Designing a minibinder against a putative plant glucosyltransferase

The starting design is a 69-residue minibinder that lays one of its strands alongside a strand of its target, a putative anthocyanidin 3-O-glucoside 2''-O-glucosyltransferase from fabids.

Target sequence: MSDQTPHIALYTWFAMGHLTAYLHISNKLAERGHKISFLPLKTQSKLQHYNLHPHLITFIPLDVPRVDGLPLGTETTADIPLSLGSLLATAMDLTRPQIEQYLLKLKPDFVFFDFSNWLPDLLRQLGN

Starting design: FSKGNLEIEVVKQTSPDAYASEVNGVPQFNLGSGPIFISDDPDGDLIIEVADPDDPDDIVFKLRIRNIN

The two are predicted to dock like this:
Amino acid sequence: MSDQTPHIALYTWFAMGHLTAYLHISNKLAERGHKISFLPLKTQSKLQHYNLHPHLITFIPLDVPRVDGLPLGTETTADIPLSLGSLLATAMDLTRPQIEQYLLKLKPDFVFFDFSNWLPDLLRQLGN
Amino acid sequence: FSKGNLEIEVVKQTSPDAYASEVNGVPQFNLGSGPIFISDDPDGDLIIEVADPDDPDDIVFKLRIRNIN
């Protein structure tokens, strides 16, 4: 019996509430047998402790680009005051080339995301 | 939306901030900025609900996810 198990990619805003919710979704999908690529920030690989399905859920950690005015080591909204949130948003937008490279490699069947309005455009460009 | 043994049904979408669409053959789901509620229904389907950011009782996006065999 042939069984095709789709691959799902998840990419969310750099806030711990979003990251933990998306990891929970990933665990629920993996519980049902599906393959997951979860794209957290590099130092947030500690969230791997909450990965209940390590054979199905792959963490693909992202490097946070440097942005003037954003303190070194900043990865989530918890690391900075609210007034610097727009700089973190800029840093997330600058991950677009990394996301492009991973989408080309992974070729997911489904994508869950938020915040990054450029992601649908990126999916469109890759289908050329 | 279905591929392989996975079906994702959009049960409700009443806000532009949380939505499903298909781009270049790939279904994609923007879960927006509101609270996310994740549960299993009695049949074992995975339920994802997103509320309005200003009203957690107002579900504006709902997905039902199931395996098909």
């Amino acid at each position: 019996m042939s069984d095709q198990t789709p691959h799902i990619a998840l990419y969310t805003w750099f806030a711990m509430g979003h990251l933990t919710a998306y990891l929970h979704i990933s665990n629920k999908l993996a519980e049902r047998g599906h393959k997951i690529s979860f794209l957290p920030l590099k130092t947030q690989s500690k969230l791997q402790h909450y990965n209940l399905h390590p054979h199905l859920i792959t963490f693909i950690p992202l490097d946070v680009p440097r942005v003037d005015g954003l303190p070194l080591g900043t990865e989530t909204t918890a690391d900075i005051p609210l007034s610097l949130g727009s700089l973190l948003a800029t840093a997330m937008d600058l991950t677009r080339p990394q996301i492009e490279q991973y989408l080309l490699k992974l070729k997911p069947d489904f994508v869950f995301f938020d915040f990054s309005n450029w992601l649908p455009d990126l999916l469109r460009q890759l289908g050329n | 939306f279905s591929k392989g043994n996975l079906e994702i049904e959009v049960v409700k979408q009443t806000s532009p901030d949380a939505y499903a669409s298909e781009v270049n053959g790939v279904p994609q789901f923007n879960l927006g900025s509101g609270p996310i509620f994740i549960s299993d229904d009695p049949d074992g389907d995975l339920i994802i609900e997103v509320a309005d950011p200003d009203d957690p009782d107002d579900i504006v996006f709902k997905l039902r996810i199931r395996n098909i065999n």

Every structure here is modelled, and every binding effect is predicted by scoring those models rather than measured.

Binder P27, F29 and L31 form backbone hydrogen bonds with target V111 and F113. On one side of this pairing, binder V23 and Q28 meet the target helix carrying L123. On the other, binder L6, I8, I38, L46, I48, L63 and I65 cover a hydrophobic surface that includes target I25, L29, F110 and F112. Binder D40 adds salt bridges to target K28 and R32. Each mutant carries substitutions in the binder and is compared with the running best, initially this design.

What does N69->Q do at the end of the binder chain?

Prediction: The mutant scores level with the running best. Neither amide has a lasting contact with the target, so the extra length has nothing evident to act on. N69 stays.

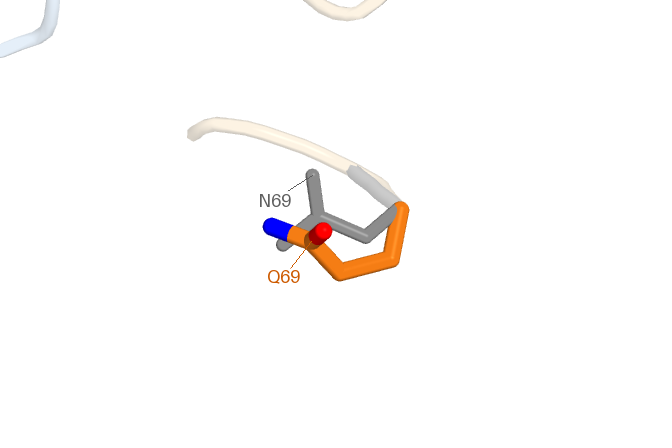
Close-up of N69->Q, with the old side chain gray and the new one orange; target residues, blue in these close-ups, are too distant to appear here. Only one of the repeated predictions is pictured each time, with dashes for its possible hydrogen bonds; the text follows the consensus of the predictions, so the two can differ.

How does N30->R fare, on the pairing strand?

Prediction: It is predicted to bind about as well, and is not kept. Arginine retains the contact with target F113, forms a salt bridge with D114, and both touches F115 and hydrogen bonds to its backbone. Binder G32 also gains a hydrogen bond to target D114. The cost of ordering and desolvating a long charged side chain may offset these additions.

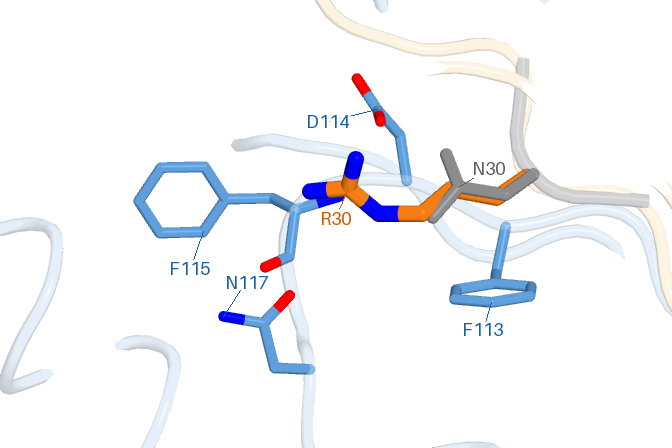
N30->R beside target F113, D114, F115 and N117.

What follows from K3->T, in the first strand?

Prediction: The score hardly moves, and K3 stays. Threonine lies against target D109 and F110 just as lysine does, suggesting that a positive charge is dispensable here.

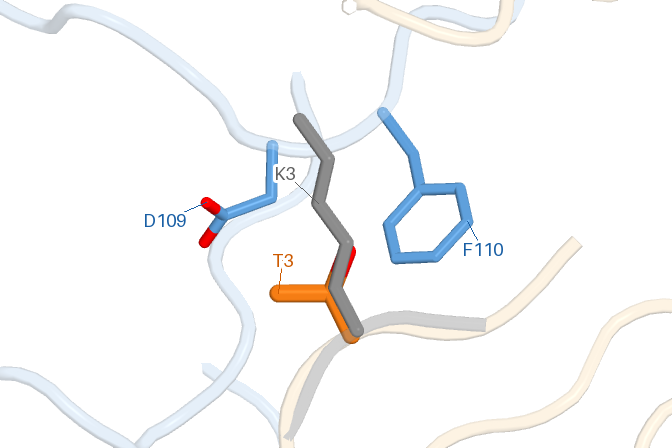
K3->T with target D109 and F110.

What happens when N30->D puts an acid on the pairing strand?

Prediction: Modelled binding is essentially unchanged. Aspartate touches target F113 as asparagine does, with no apparent penalty from nearby target D114. N30 remains.

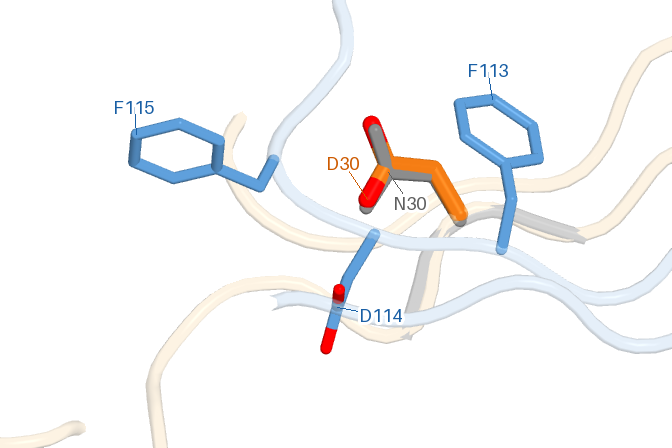
N30->D near target F113, D114 and F115.

And V23->D, in the third strand, facing a target helix?

Prediction: This mutant ties with the running best and is set aside. Valine rests against target L123 and R124. Aspartate gives up L123 but forms a salt bridge with R124, which binder N24 now also touches. A hydrophobic contact seems to be traded evenly for a charged one.

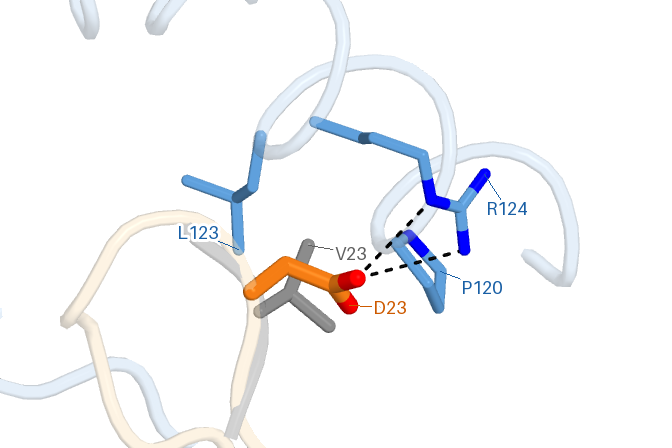
V23->D with target P120, L123 and R124.

What comes of L6->V + N30->I, in the second and pairing strands?

Prediction: The pair is predicted to bind worse and is dropped. Binder L6 reaches target P6, I8, H34 and F110, whereas the shorter valine misses I8. Isoleucine at 30 keeps the contact with target F113. An underfilled pocket at position 6 is a plausible cause, but neither substitution is tested alone.

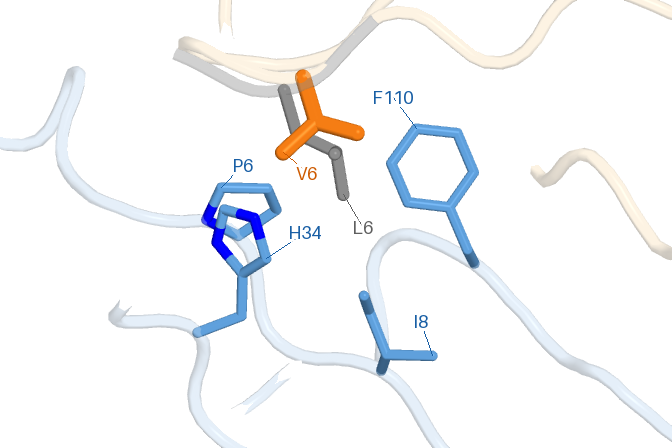
L6->V among target P6, I8, H34 and F110.

How about L6->Y + G32->A, which enlarges a strand residue and a loop residue?

Prediction: This scores below the running best, which stands. Tyrosine leaves target I8 and F110 and hydrogen bonds to the backbone of target R32. Alanine, like glycine, only grazes the target. Binder N67 loses its hydrogen bond to target H34, and binder I36 its contact with target Y22. The ring may fit the leucine pocket poorly, though alanine could share the blame.

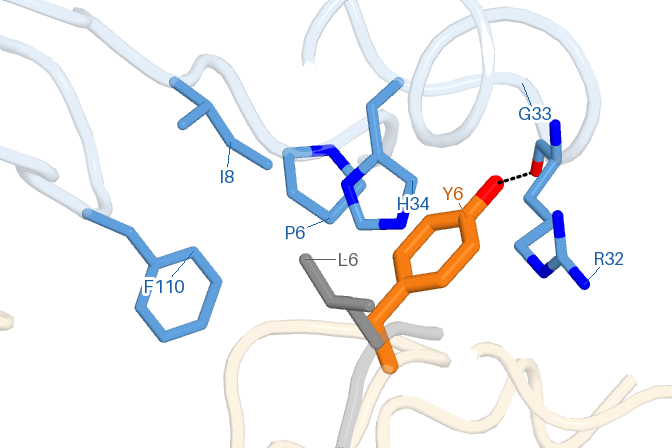
L6->Y among target P6, I8, R32, H34 and F110.

What does an aromatic ring do in N30->F?

Prediction: It makes no appreciable difference to the score and is not adopted. Phenylalanine extends beyond target F113 to D114 and F115, but covering more of this surface appears to earn little.

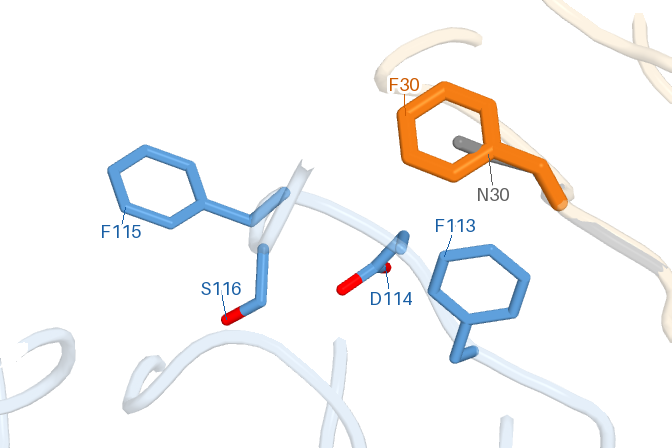
N30->F beside target F113, D114, F115 and S116.

Where does N30->Y + L63->Y land?

Prediction: It scores below the running best, so both are discarded. Tyrosine at 30 touches the same target residues as the tolerated phenylalanine. In the last strand, L63 meets target F112, but its replacement finds no consistent partner, and binder I36 loses target Y22. Suspicion falls on the bulkier, more polar residue at 63, without proof.

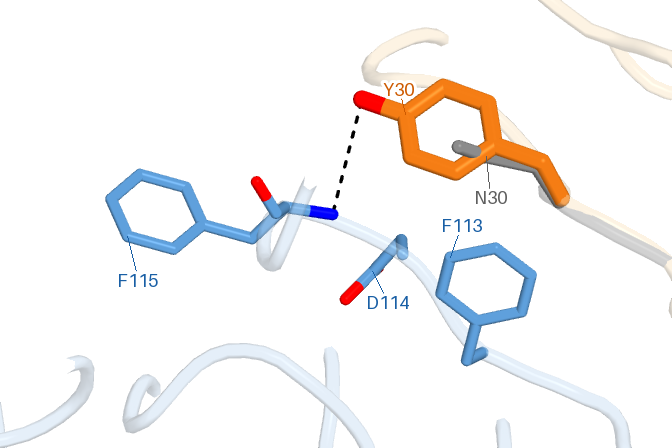
N30->Y with target F113, D114 and F115.

What is the effect of N24->F, in the loop before the pairing strand?

Prediction: Binding is expected to be much the same, and N24 stays. Asparagine hydrogen bonds to the backbone of target L123 and touches G127. Phenylalanine forfeits that bond but lies across target R124, G127 and N128, which may compensate.

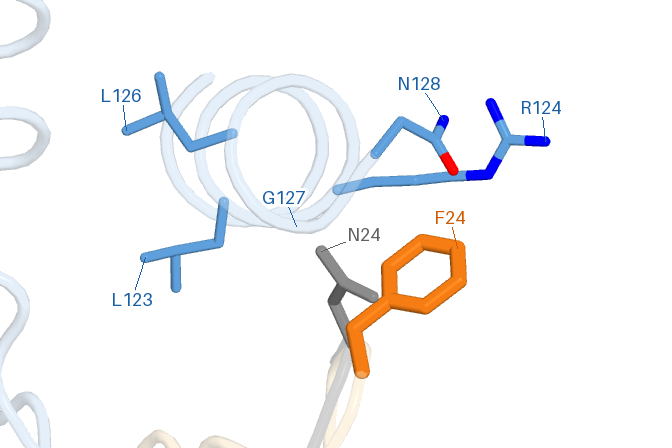
N24->F near target L123, R124, G127 and N128.

What about D45->Y, in the sixth strand?

Prediction: The mutant scores on a par with the running best and is not retained. Either side chain merely brushes target R32. Binder I65 loses contact with target L29, at no evident net cost.

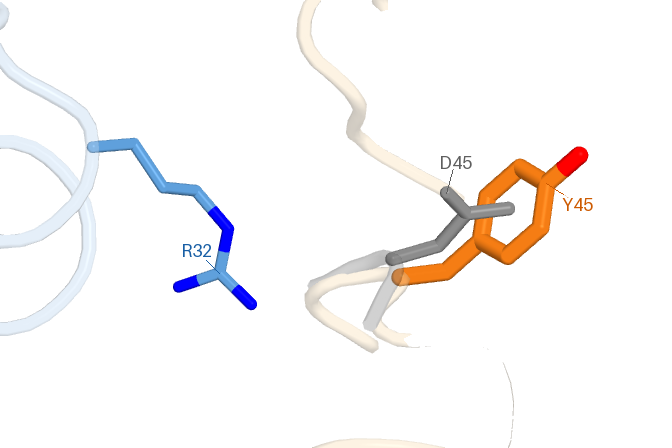
D45->Y beside target R32.

Further along that strand, what does the charge reversal E49->R do?

Prediction: It is predicted to bind better and becomes the running best. Neither glutamate nor arginine holds a persistent contact with the target, so the contacts do not explain the gain. Longer-range electrostatics or an effect on the binder's own sheet are possibilities.

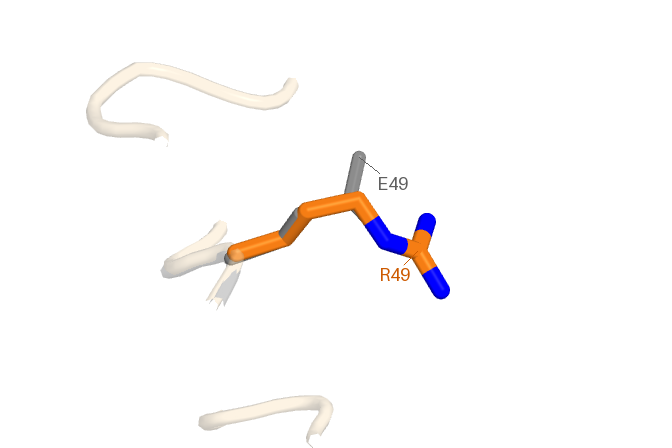
E49->R, with no target residue near enough to show.

Next door, how does I48->V compare?

Prediction: It scores below the running best, and I48 stays. Both side chains touch target I25, but the surroundings shift: binder I36 and I38 gain target A21, while binder L46 loses target R32 and binder I65 loses target L29. Removing one carbon may make the sheet settle less favorably against the helix.

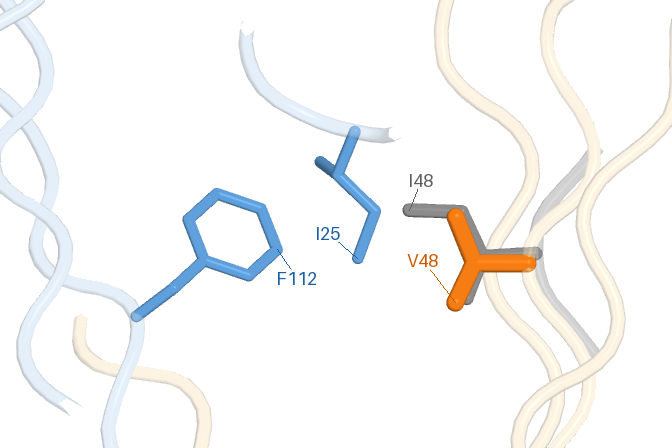
I48->V with target I25 and F112.

What does lengthening the amide, N30->Q, bring?

Prediction: The mutant is predicted to bind worse and is left behind. Glutamine keeps target F113 and adds D114, while binder I36 and I38 gain target A21. These contacts do not account for the decline. Size alone is an unlikely reason, since arginine and phenylalanine are tolerated, albeit in a design without R49.

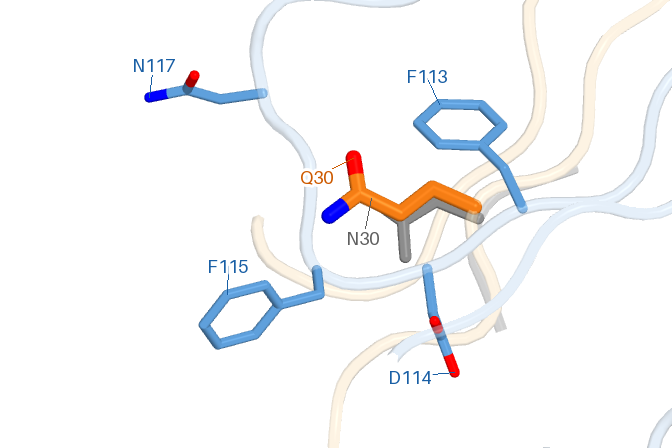
N30->Q near target F113, D114, F115 and N117.

How does Q28->L play out on the pairing strand?

Prediction: It scores above the running best and is carried forward with R49. Glutamine sits against target F113, P120 and L123, and leucine against V111, P120 and L123. Binder V23 gains target P120, while binder N24 loses target G127. This patch is nonpolar, so it probably suits a hydrocarbon better than an amide that needs hydrogen-bond partners.

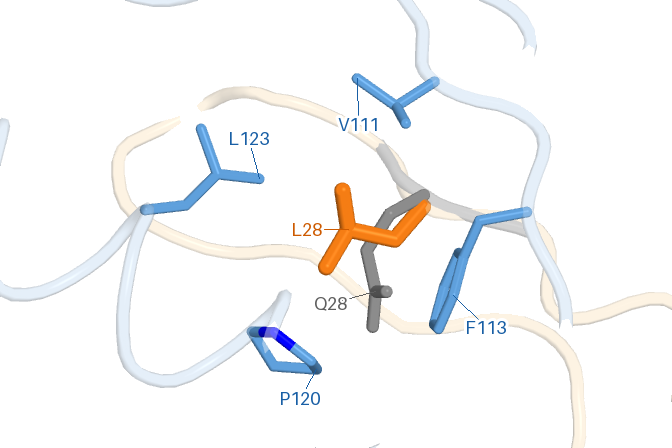
Q28->L among target V111, F113, P120 and L123.

What happens with S33->A, in the loop after that strand?

Prediction: The score holds steady, and S33 stays. Neither residue engages the target consistently. Binder F29 slips away from target F110 with no apparent consequence.

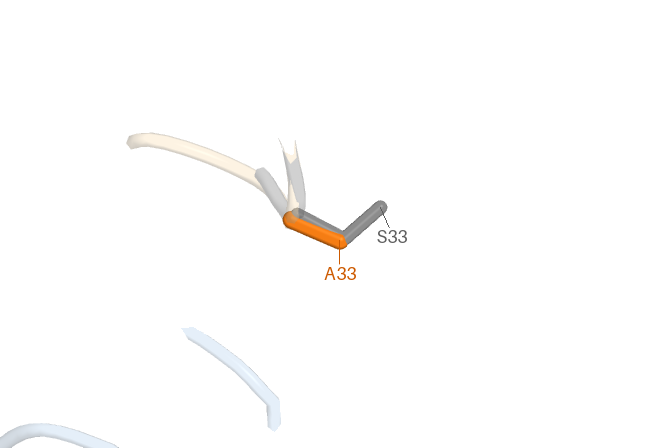
S33->A, with no target residue within drawing range.

Back on the pairing strand, what does L28->V do?

Prediction: It is predicted to bind about equally well, so L28 remains. Valine touches target V111 and F113 but falls short of P120 and L123. Nonpolar character may matter more here than reach, and valine's preference for strands may help.

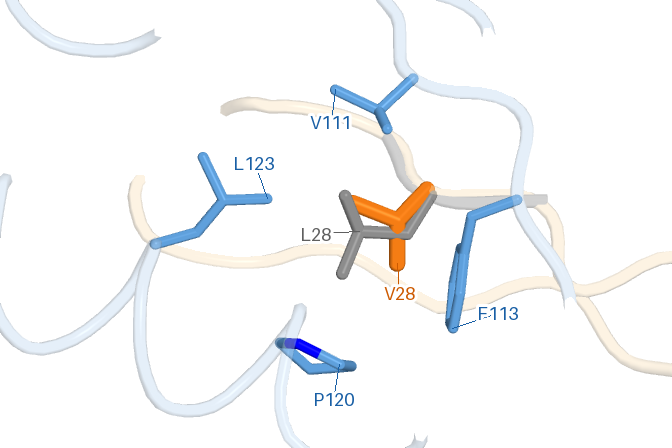
L28->V among target V111, F113, P120 and L123.

What results from P27->R + P53->A, replacing prolines in the pairing strand and a loop?

Prediction: The pair is predicted to bind better, and both join the running best. Arginine keeps proline's contact with target F110 and backbone bond to V111, and adds a backbone bond to target D109. Position 53 stays off the interface. Binder V26 gains target V111, while binder V23, F29 and L63 lose target P120, F110 and F112, respectively. Proline lacks a backbone NH, so replacing it plausibly extends the strand pairing, although the two substitutions cannot be credited separately.

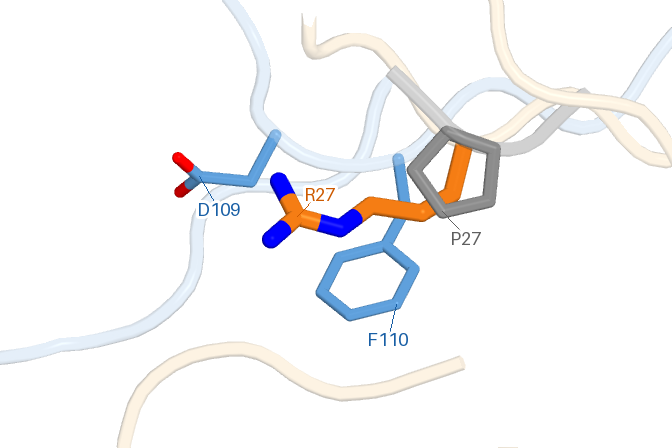
P27->R beside target D109 and F110.

And R27->M + D40->E, in the pairing and fifth strands?

Prediction: This mutant scores far below the running best and is rejected. Methionine preserves the backbone bonds and the contact with target F110. Glutamate still forms salt bridges with target K28 and R32, but comes close to the negative charge of target E31. Binder L46 and I48 lose target L29 and I25, although binder I36 gains target A21 and Y22, and binder L63 regains target F112. The longer acid may bring repulsion and disturb the helix contacts, but losing arginine could also contribute.

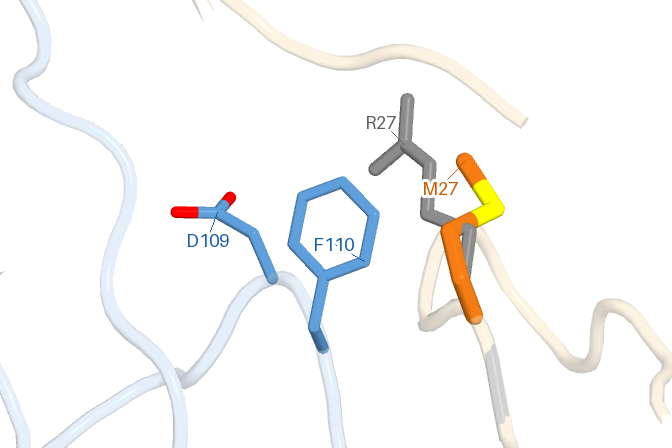
R27->M beside target D109 and F110.

The best design overall carries P27->R + Q28->L + E49->R + P53->A. It is predicted to bind far better than the starting design, and its interface is modelled with confidence.

Final design: FSKGNLEIEVVKQTSPDAYASEVNGVRLFNLGSGPIFISDDPDGDLIIRVADADDPDDIVFKLRIRNIN

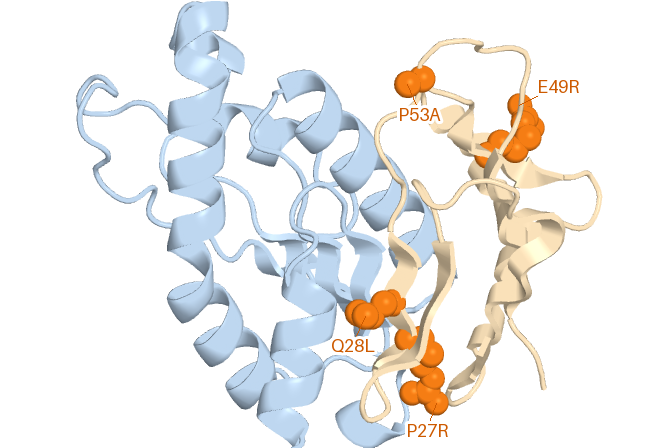
The final complex, with the target pale blue, the binder pale orange and the side chains that differ from the start as orange spheres.

For this target, the predictions favor a binder strand whose backbone at positions 27, 29 and 31 pairs with target D109, V111 and F113. Position 27 appears best served by a residue with a backbone NH, and position 28 by a nonpolar side chain such as leucine or valine. They also favor keeping binder L6 against target I8 and F110, binder I48 against target I25, and the short acid D40 against target K28 and R32. Binder I8, I38, L46 and I65 fill out the hydrophobic face, though alternatives there are untested. Arginine is preferred to glutamate at binder position 49, for reasons the contacts do not reveal.

The predictions argue against valine at binder position 48 and glutamine at 30. Less certainly, because the evidence comes from paired substitutions, they also argue against valine or tyrosine at 6, tyrosine at 63 and glutamate at 40. New contacts at binder positions 23, 24 and 30 bring no predicted gain, so the modelled interface seems to depend more on backbone pairing and well-fitted hydrophobic side chains than on additions at its rim.